Client: My target is ribonuclease VapC9 from Archaeoglobus fulgidus: MEADRGRNNKVRCAVVDTNVLMYVYLNKADVVGQLREFGFSRFLITASVKRELEKLEMSLRGKEKVAARFALKLLEHFEVVETESEGDPSLIEAAEKYGCILITNDKELKRKAKQRGIPVGYLKEDKRVFVELLD

The starting nanobody is: QVQLQESGGGLVQAGGSLRLSCAASERTDSSYYMGWYRQAPGKEREFVATISYSGGTDYADSVKGRFTISRDNAKNTVYLQMNSLKPEDTAVYYCAARRVVNLWITNYWGQGTQVTVSS

Structure prediction before any mutation:
Amino acid sequence: MEADRGRNNKVRCAVVDTNVLMYVYLNKADVVGQLREFGFSRFLITASVKRELEKLEMSLRGKEKVAARFALKLLEHFEVVETESEGDPSLIEAAEKYGCILITNDKELKRKAKQRGIPVGYLKEDKRVFVELLD
Amino acid sequence: QVQLQESGGGLVQAGGSLRLSCAASERTDSSYYMGWYRQAPGKEREFVATISYSGGTDYADSVKGRFTISRDNAKNTVYLQMNSLKPEDTAVYYCAARRVVNLWITNYWGQGTQVTVSS
């Protein structure tokens, strides 16, 4: 049973793949702003994927390193949630647990999310956010 | 609010079969994704199978080829046929409904039914 079902403040939430957030720097893609225009005001990342980005940032160079740093800065405004799974599977786990959509460009991750009734969004042309409706 | 009632759990020997049923208290139209999850003692609840209104399915790797999810939309009922059962399939099985309307997602859970597979 969901313990907090008595609260009436439903907000649209999104779990955002960090690879998508890197395009905020790399291609001036205002991902969070576009999602807010779609009515999303709650943004989540898993602790596992955040840790992976932190490690990746340390090994990157040049503009990709700056992009990773920028993405990490954006994540300071995200809710960080714990999951049993790690990596990309943790993003689906979080989206299921918190009732969020998933934003990712990974084709296999999108397919698995849709099969479970998790709406997906993605970054088209590395800049514009599109959100797919199920059915 | 949809309510979900599972049935069909029980004790079965390894290699045996069980069929779980999940009745929904109201119509589950095309906005509902139905599924089965399970929770073994000391473990987190894990995905087993899902089915969309149109019949599209997905399965956890651990049950693929042995379990079959099906849906009778007229009866608002979802089934899980479990064949070739193994002791590691022992768990409480939960029916789940995920309602998705205009990107609003609401998850509903049943109370669970115990499945015990003895060696």

How does it sit?

Consultant: All structures and binding outcomes here are computed, not measured. Numbering is sequential along each chain. The binder's CDR3 lies across target Pro119 and nearby hydrophobic residues. Binder Tyr37 and Arg98 engage target Glu96, while binder Tyr33, Phe47 and Thr50 gather around target Arg116.

Client: What does the replacement Arg98His do? The arginine forms a salt bridge with target Glu96, touches Gly117 and hydrogen-bonds to Arg116's backbone.

Consultant: This design scores far below the start, with no reliable pose. Histidine, shorter and mostly neutral, probably cannot maintain those bonds.

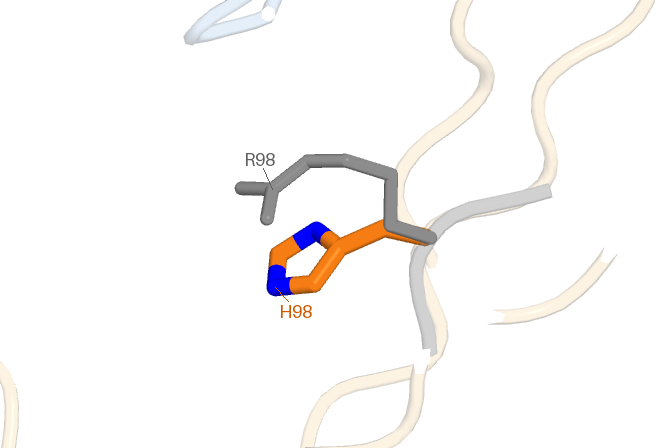
Arg98His, old side chain gray and new orange, with the old binder overlaid on the new pose; target residues, otherwise blue, are too distant to draw. Each close-up shows one of several predicted models, with close polar atoms joined by dashes; the discussion ignores those that don't recur across predictions.

Client: And Ser31Asn with Val100Thr? Ser31 has no steady contact; Val100 rests against target Pro119 and Leu134.

Consultant: Predicted binding is about unchanged. Asn31 remains free, while Thr100, similar in shape to valine, keeps that packing and hydrogen-bonds to target Gly117's backbone. Neither is kept.

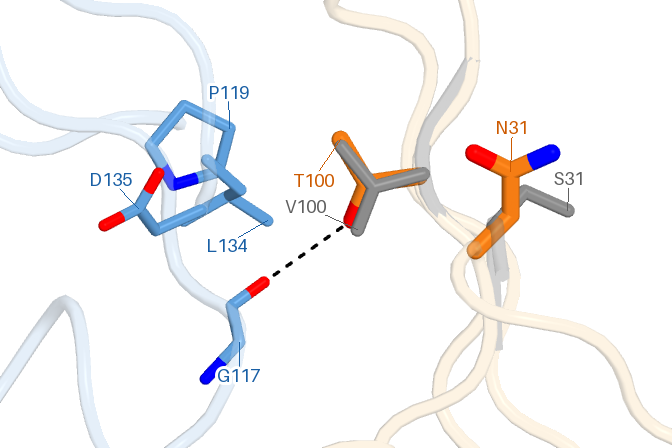
Val100Thr and Ser31Asn, with target Gly117, Pro119, Leu134 and Asp135.

Client: What about Val100Thr alone?

Consultant: It scores level with the start, which stays the parent sequence. Thr100 packs against target Pro119 but not Leu134, suggesting some latitude here.

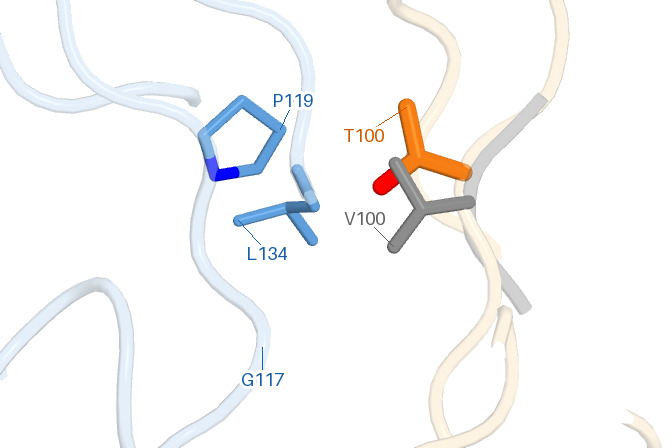
Val100Thr beside target Gly117, Pro119 and Leu134.

Client: Binder Tyr33 lies against target Arg116, Gly117 and Leu134. How does Tyr33Leu fare?

Consultant: The modelled interaction gets much weaker, and placement becomes uncertain. Hydrophobicity alone apparently cannot substitute for tyrosine's broad ring.

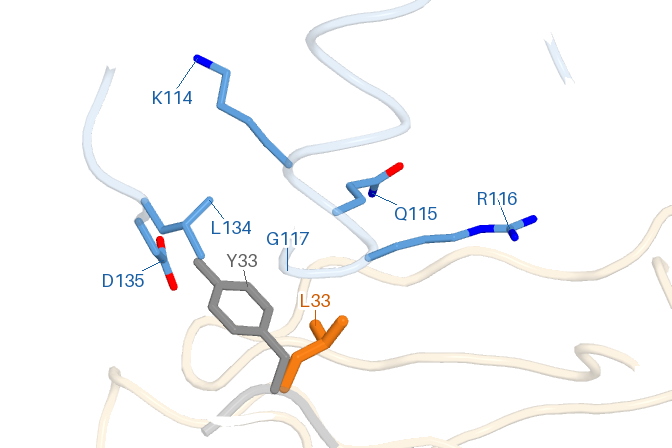
Tyr33Leu among target Arg116, Gly117 and Leu134.

Client: And Ser30Tyr, where the serine grazes target Asp135?

Consultant: The predicted effect is negative. No dependable pose emerges; the ring may be too bulky for this edge.

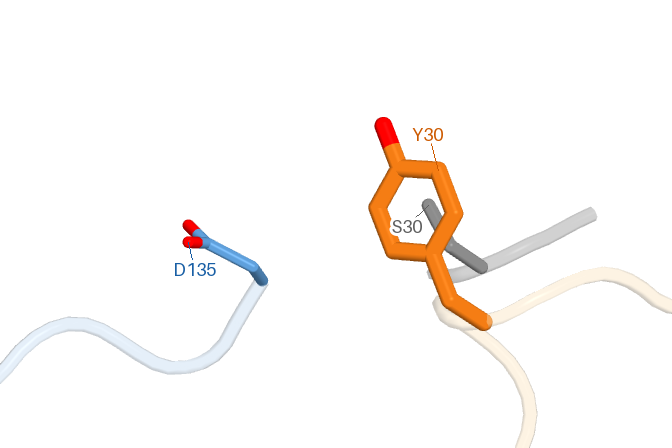
Ser30Tyr near target Asp135.

Client: Binder Ile105 covers target Gly99, Cys100, Ile101 and Pro119. What about Ile105Glu?

Consultant: It scores about the same and is not adopted. The binder sits differently, leaving the glutamate without a steady partner, so this does not show that the original patch accepts charge.

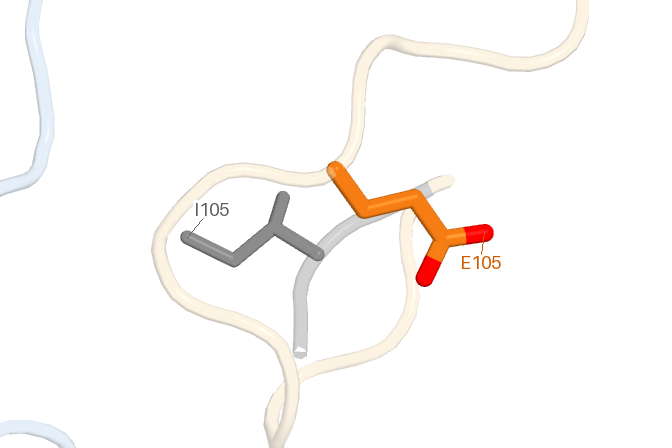
Ile105Glu, with the old binder overlaid on the new pose and no target residue in range.

Client: And Ile105His, at that same patch?

Consultant: That is expected to reduce affinity sharply, and no pose is trustworthy. A polar ring may fit poorly, though the contacts do not explain why glutamate escapes the penalty.

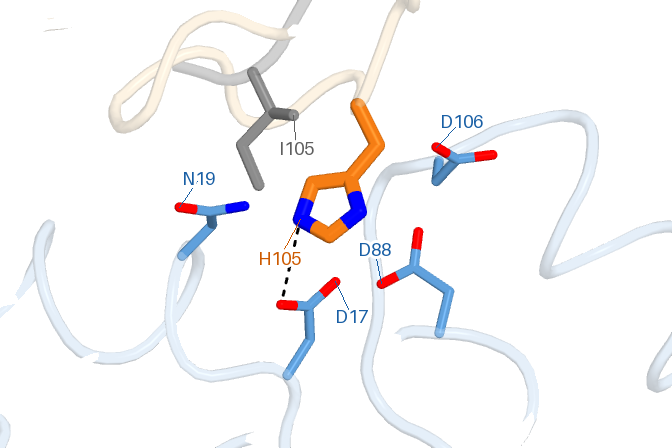
Ile105His, with the old binder overlaid on the new pose, near target Asp17, Asn19, Asp88 and Asp106.

Client: What of Ser30Asn with Thr57Gln? The originals brush target Asp135 and Gln115, respectively.

Consultant: The predicted effect is probably negative. Asn30 hydrogen-bonds to Asp135 and Gln57 still skims Gln115, so these contacts offer no explanation.

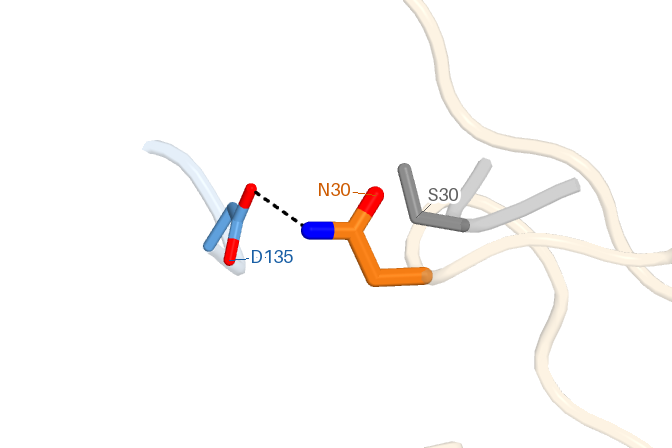
Ser30Asn beside target Asp135.

Client: Suppose Ser31Asn, at the free position, accompanies Ile105Leu on the target's Pro119 patch?

Consultant: Expected affinity hardly moves, and the parent sequence stands. Leu105 retains target Gly99, Cys100 and Pro119 but loses Ile101; its similar chemistry seems adequate.

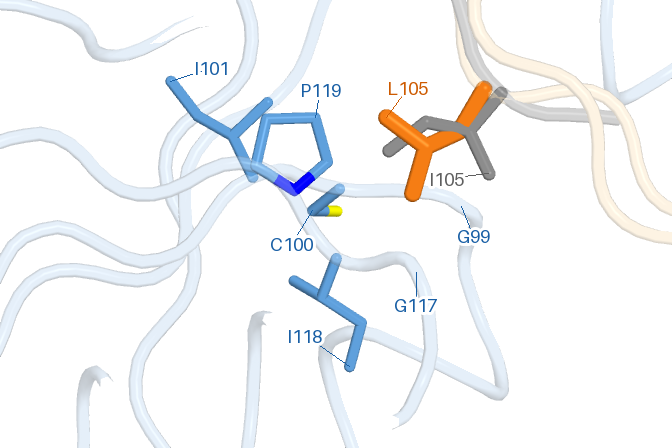
Ile105Leu with target Gly99, Cys100, Ile101 and Pro119.

Client: How about Leu103His with Asn107Tyr? Leu103 contacts target Phe40, Pro119 and Val131; Asn107 hydrogen-bonds to target Glu96's backbone.

Consultant: Together they are predicted to weaken binding greatly. The pose is unresolved. Polarity on a hydrophobic patch or crowding by tyrosine could be responsible, but neither is isolated.

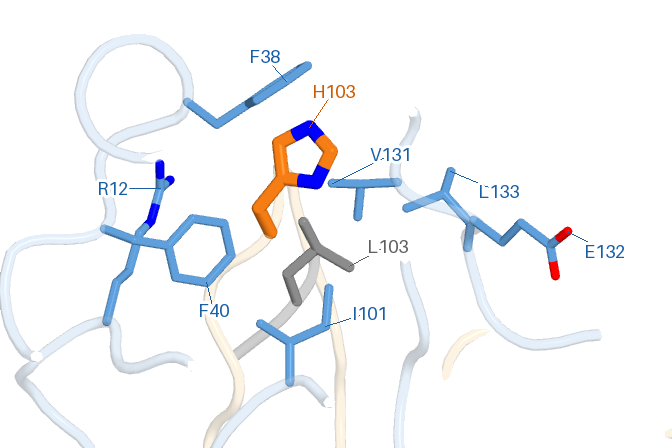
Leu103His among target Phe40, Ile101, Val131 and Leu133.

Client: And Val100Thr with Asn107Thr, changing the residues against target Pro119 and Glu96?

Consultant: This design scores slightly above the start and becomes the parent sequence. Thr100 keeps Pro119, while Thr107 has no steady contact. Binder Thr50 gains a hydrogen bond to target Gln115's backbone, and binder Leu103 reaches target Arg12, which may help. Val100Thr alone is neutral, pointing to Asn107Thr or the combination.

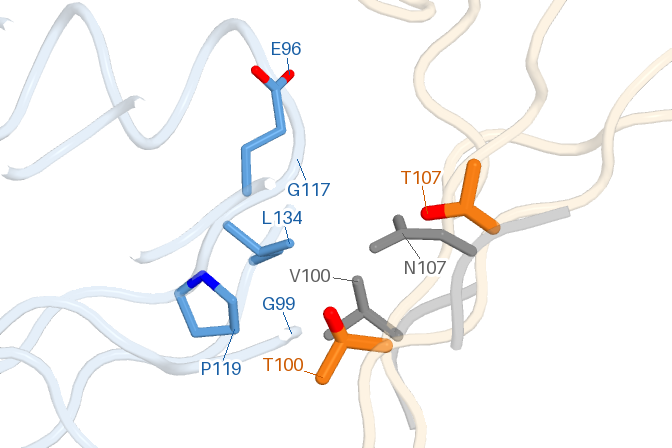
Val100Thr and Asn107Thr, with target Glu96, Gly117, Pro119 and Leu134.

Client: Binder Asn102 hydrogen-bonds through its backbone to target Arg12. What does Asn102Gly do?

Consultant: The modelled interaction gets stronger, and the replacement is carried forward. In a shifted pose, Gly102 only skims target Pro119 and Leu133. Binder Thr100 gains packing with target Leu134, and binder Leu103 with Pro119, though some packing elsewhere is lost. Glycine's flexibility may let the loop settle better.

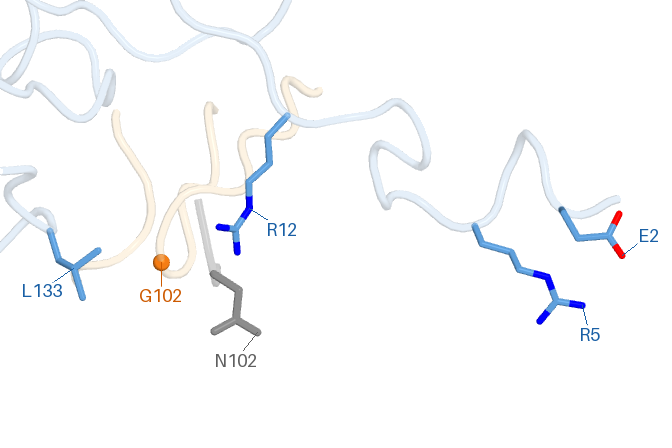
Asn102Gly with target Glu2, Arg5, Arg12 and Leu133.

Client: What about Tyr33Asn with Leu103Phe? Tyr33 still meets target Arg116, Gly117 and Leu134; Leu103 meets target Phe40, Pro119, Val131 and Leu133.

Consultant: The pair scores far below the parent sequence. The pose shifts, Asn33 makes only glancing contact, and Phe103 exchanges target Pro119 for Arg12. Losing tyrosine is a plausible cause, given Tyr33Leu, but phenylalanine may contribute.

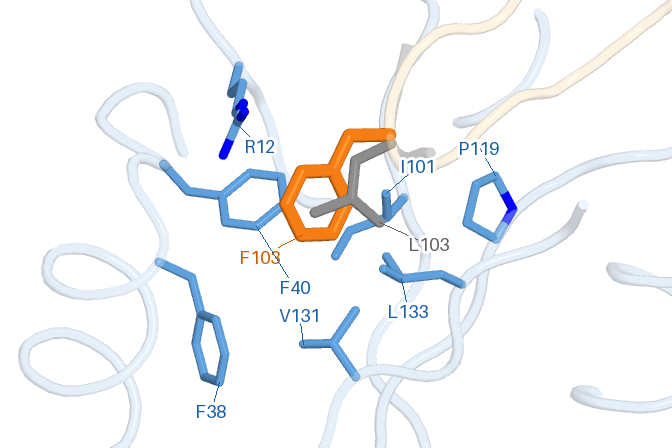
Leu103Phe among target Arg12, Phe40, Pro119, Val131 and Leu133.

Client: And Ser54Asp? That CDR2 serine has no steady target partner.

Consultant: It is predicted to strengthen binding and joins the parent sequence. Asp54 has no steady partner either, so contacts do not explain the gain. Longer-range attraction to the target's basic residues is one possibility.

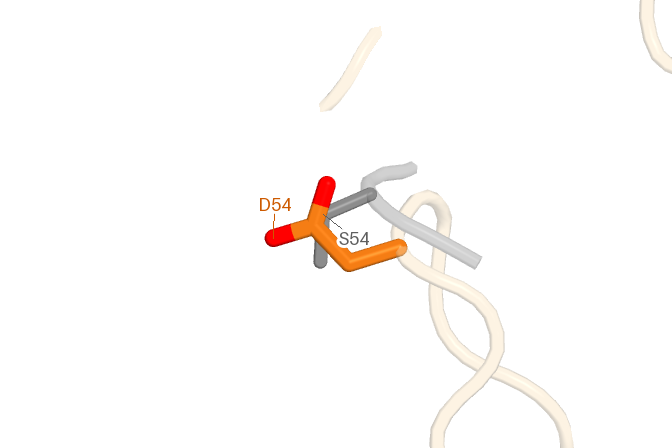
Ser54Asp, with no target residue close enough to draw.

Client: Binder Thr107 now lightly touches target Asp4 and Gly6. What happens with Thr107Lys?

Consultant: The predicted effect is strongly negative, with no convincing placement. A long, positive side chain may disturb the base of CDR3.

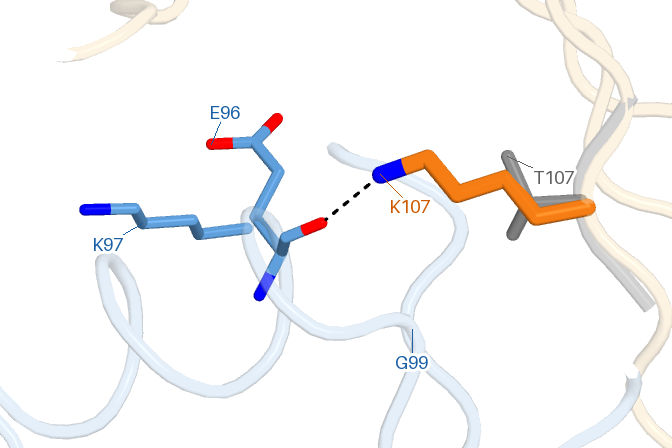
Thr107Lys, with the old binder overlaid on the new pose, near target Glu96, Lys97 and Gly99.

Client: Binder Asp58 leans on target Lys112. How does Asp58Tyr compare?

Consultant: It is expected to reduce affinity substantially. Tyr58 packs against and hydrogen-bonds to target Gln115, but the pose shifts and binder Thr50 loses its bond to that residue's backbone. Removing negative charge near Lys112 probably matters.

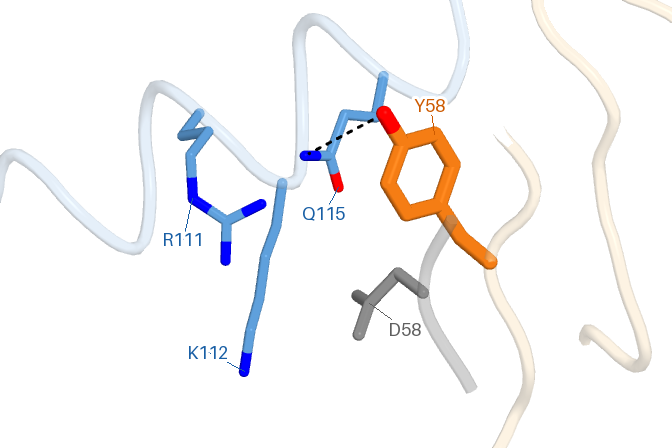
Asp58Tyr beside target Arg111, Lys112 and Gln115.

Client: And Asp58Asn, beside the same lysine?

Consultant: The modelled interaction gets far weaker, without a reliable pose. Asparagine is about aspartate's size but neutral, which supports a role for the charge.

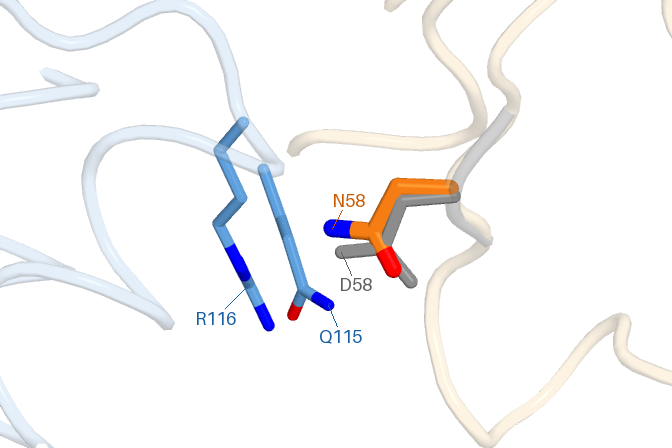
Asp58Asn, with the old binder overlaid on the new pose, near target Gln115 and Arg116.

Client: What does Tyr33Gln do, replacing the ring against target Arg116, Gly117 and Leu134?

Consultant: It scores far below the parent sequence. No settled pose appears; like leucine and asparagine, glutamine presumably lacks the flat surface this site favors.

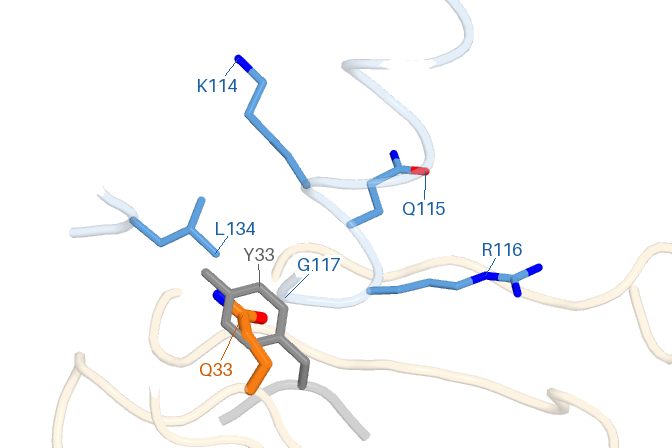
Tyr33Gln among target Arg116, Gly117 and Leu134.

Client: Which design is best overall?

Consultant: The one carrying Ser54Asp, Val100Thr, Asn102Gly and Asn107Thr. It scores far above the start, with moderate confidence in its predicted interface: QVQLQESGGGLVQAGGSLRLSCAASERTDSSYYMGWYRQAPGKEREFVATISYDGGTDYADSVKGRFTISRDNAKNTVYLQMNSLKPEDTAVYYCAARRTVGLWITTYWGQGTQVTVSS

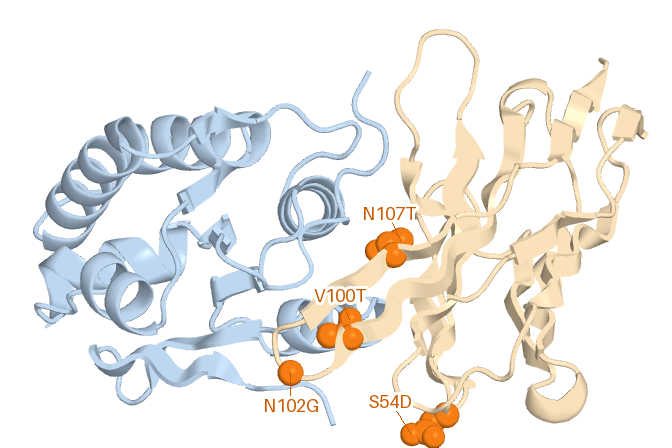
The final complex, target pale blue and binder pale orange, with side chains that differ from the start as orange spheres.

Client: So what does this target want from a binder?

Consultant: The predictions favor tyrosine at binder position 33 against target Arg116, Gly117 and Leu134, arginine at 98 paired with target Glu96, and aspartate at 58 beside target Lys112. Around target Pro119, they favor aliphatic side chains at binder positions 103 and 105, with valine or threonine at 100. Glycine at 102, aspartate at 54 and, more tentatively, threonine at 107 appear helpful despite little direct contact.

They argue against removing the binder's ring at 33 or its charges at 58 and 98, and against tyrosine at 30, histidine at 105 or lysine at 107. Replacing binder Leu103 also looks risky, although that evidence comes only from paired replacements.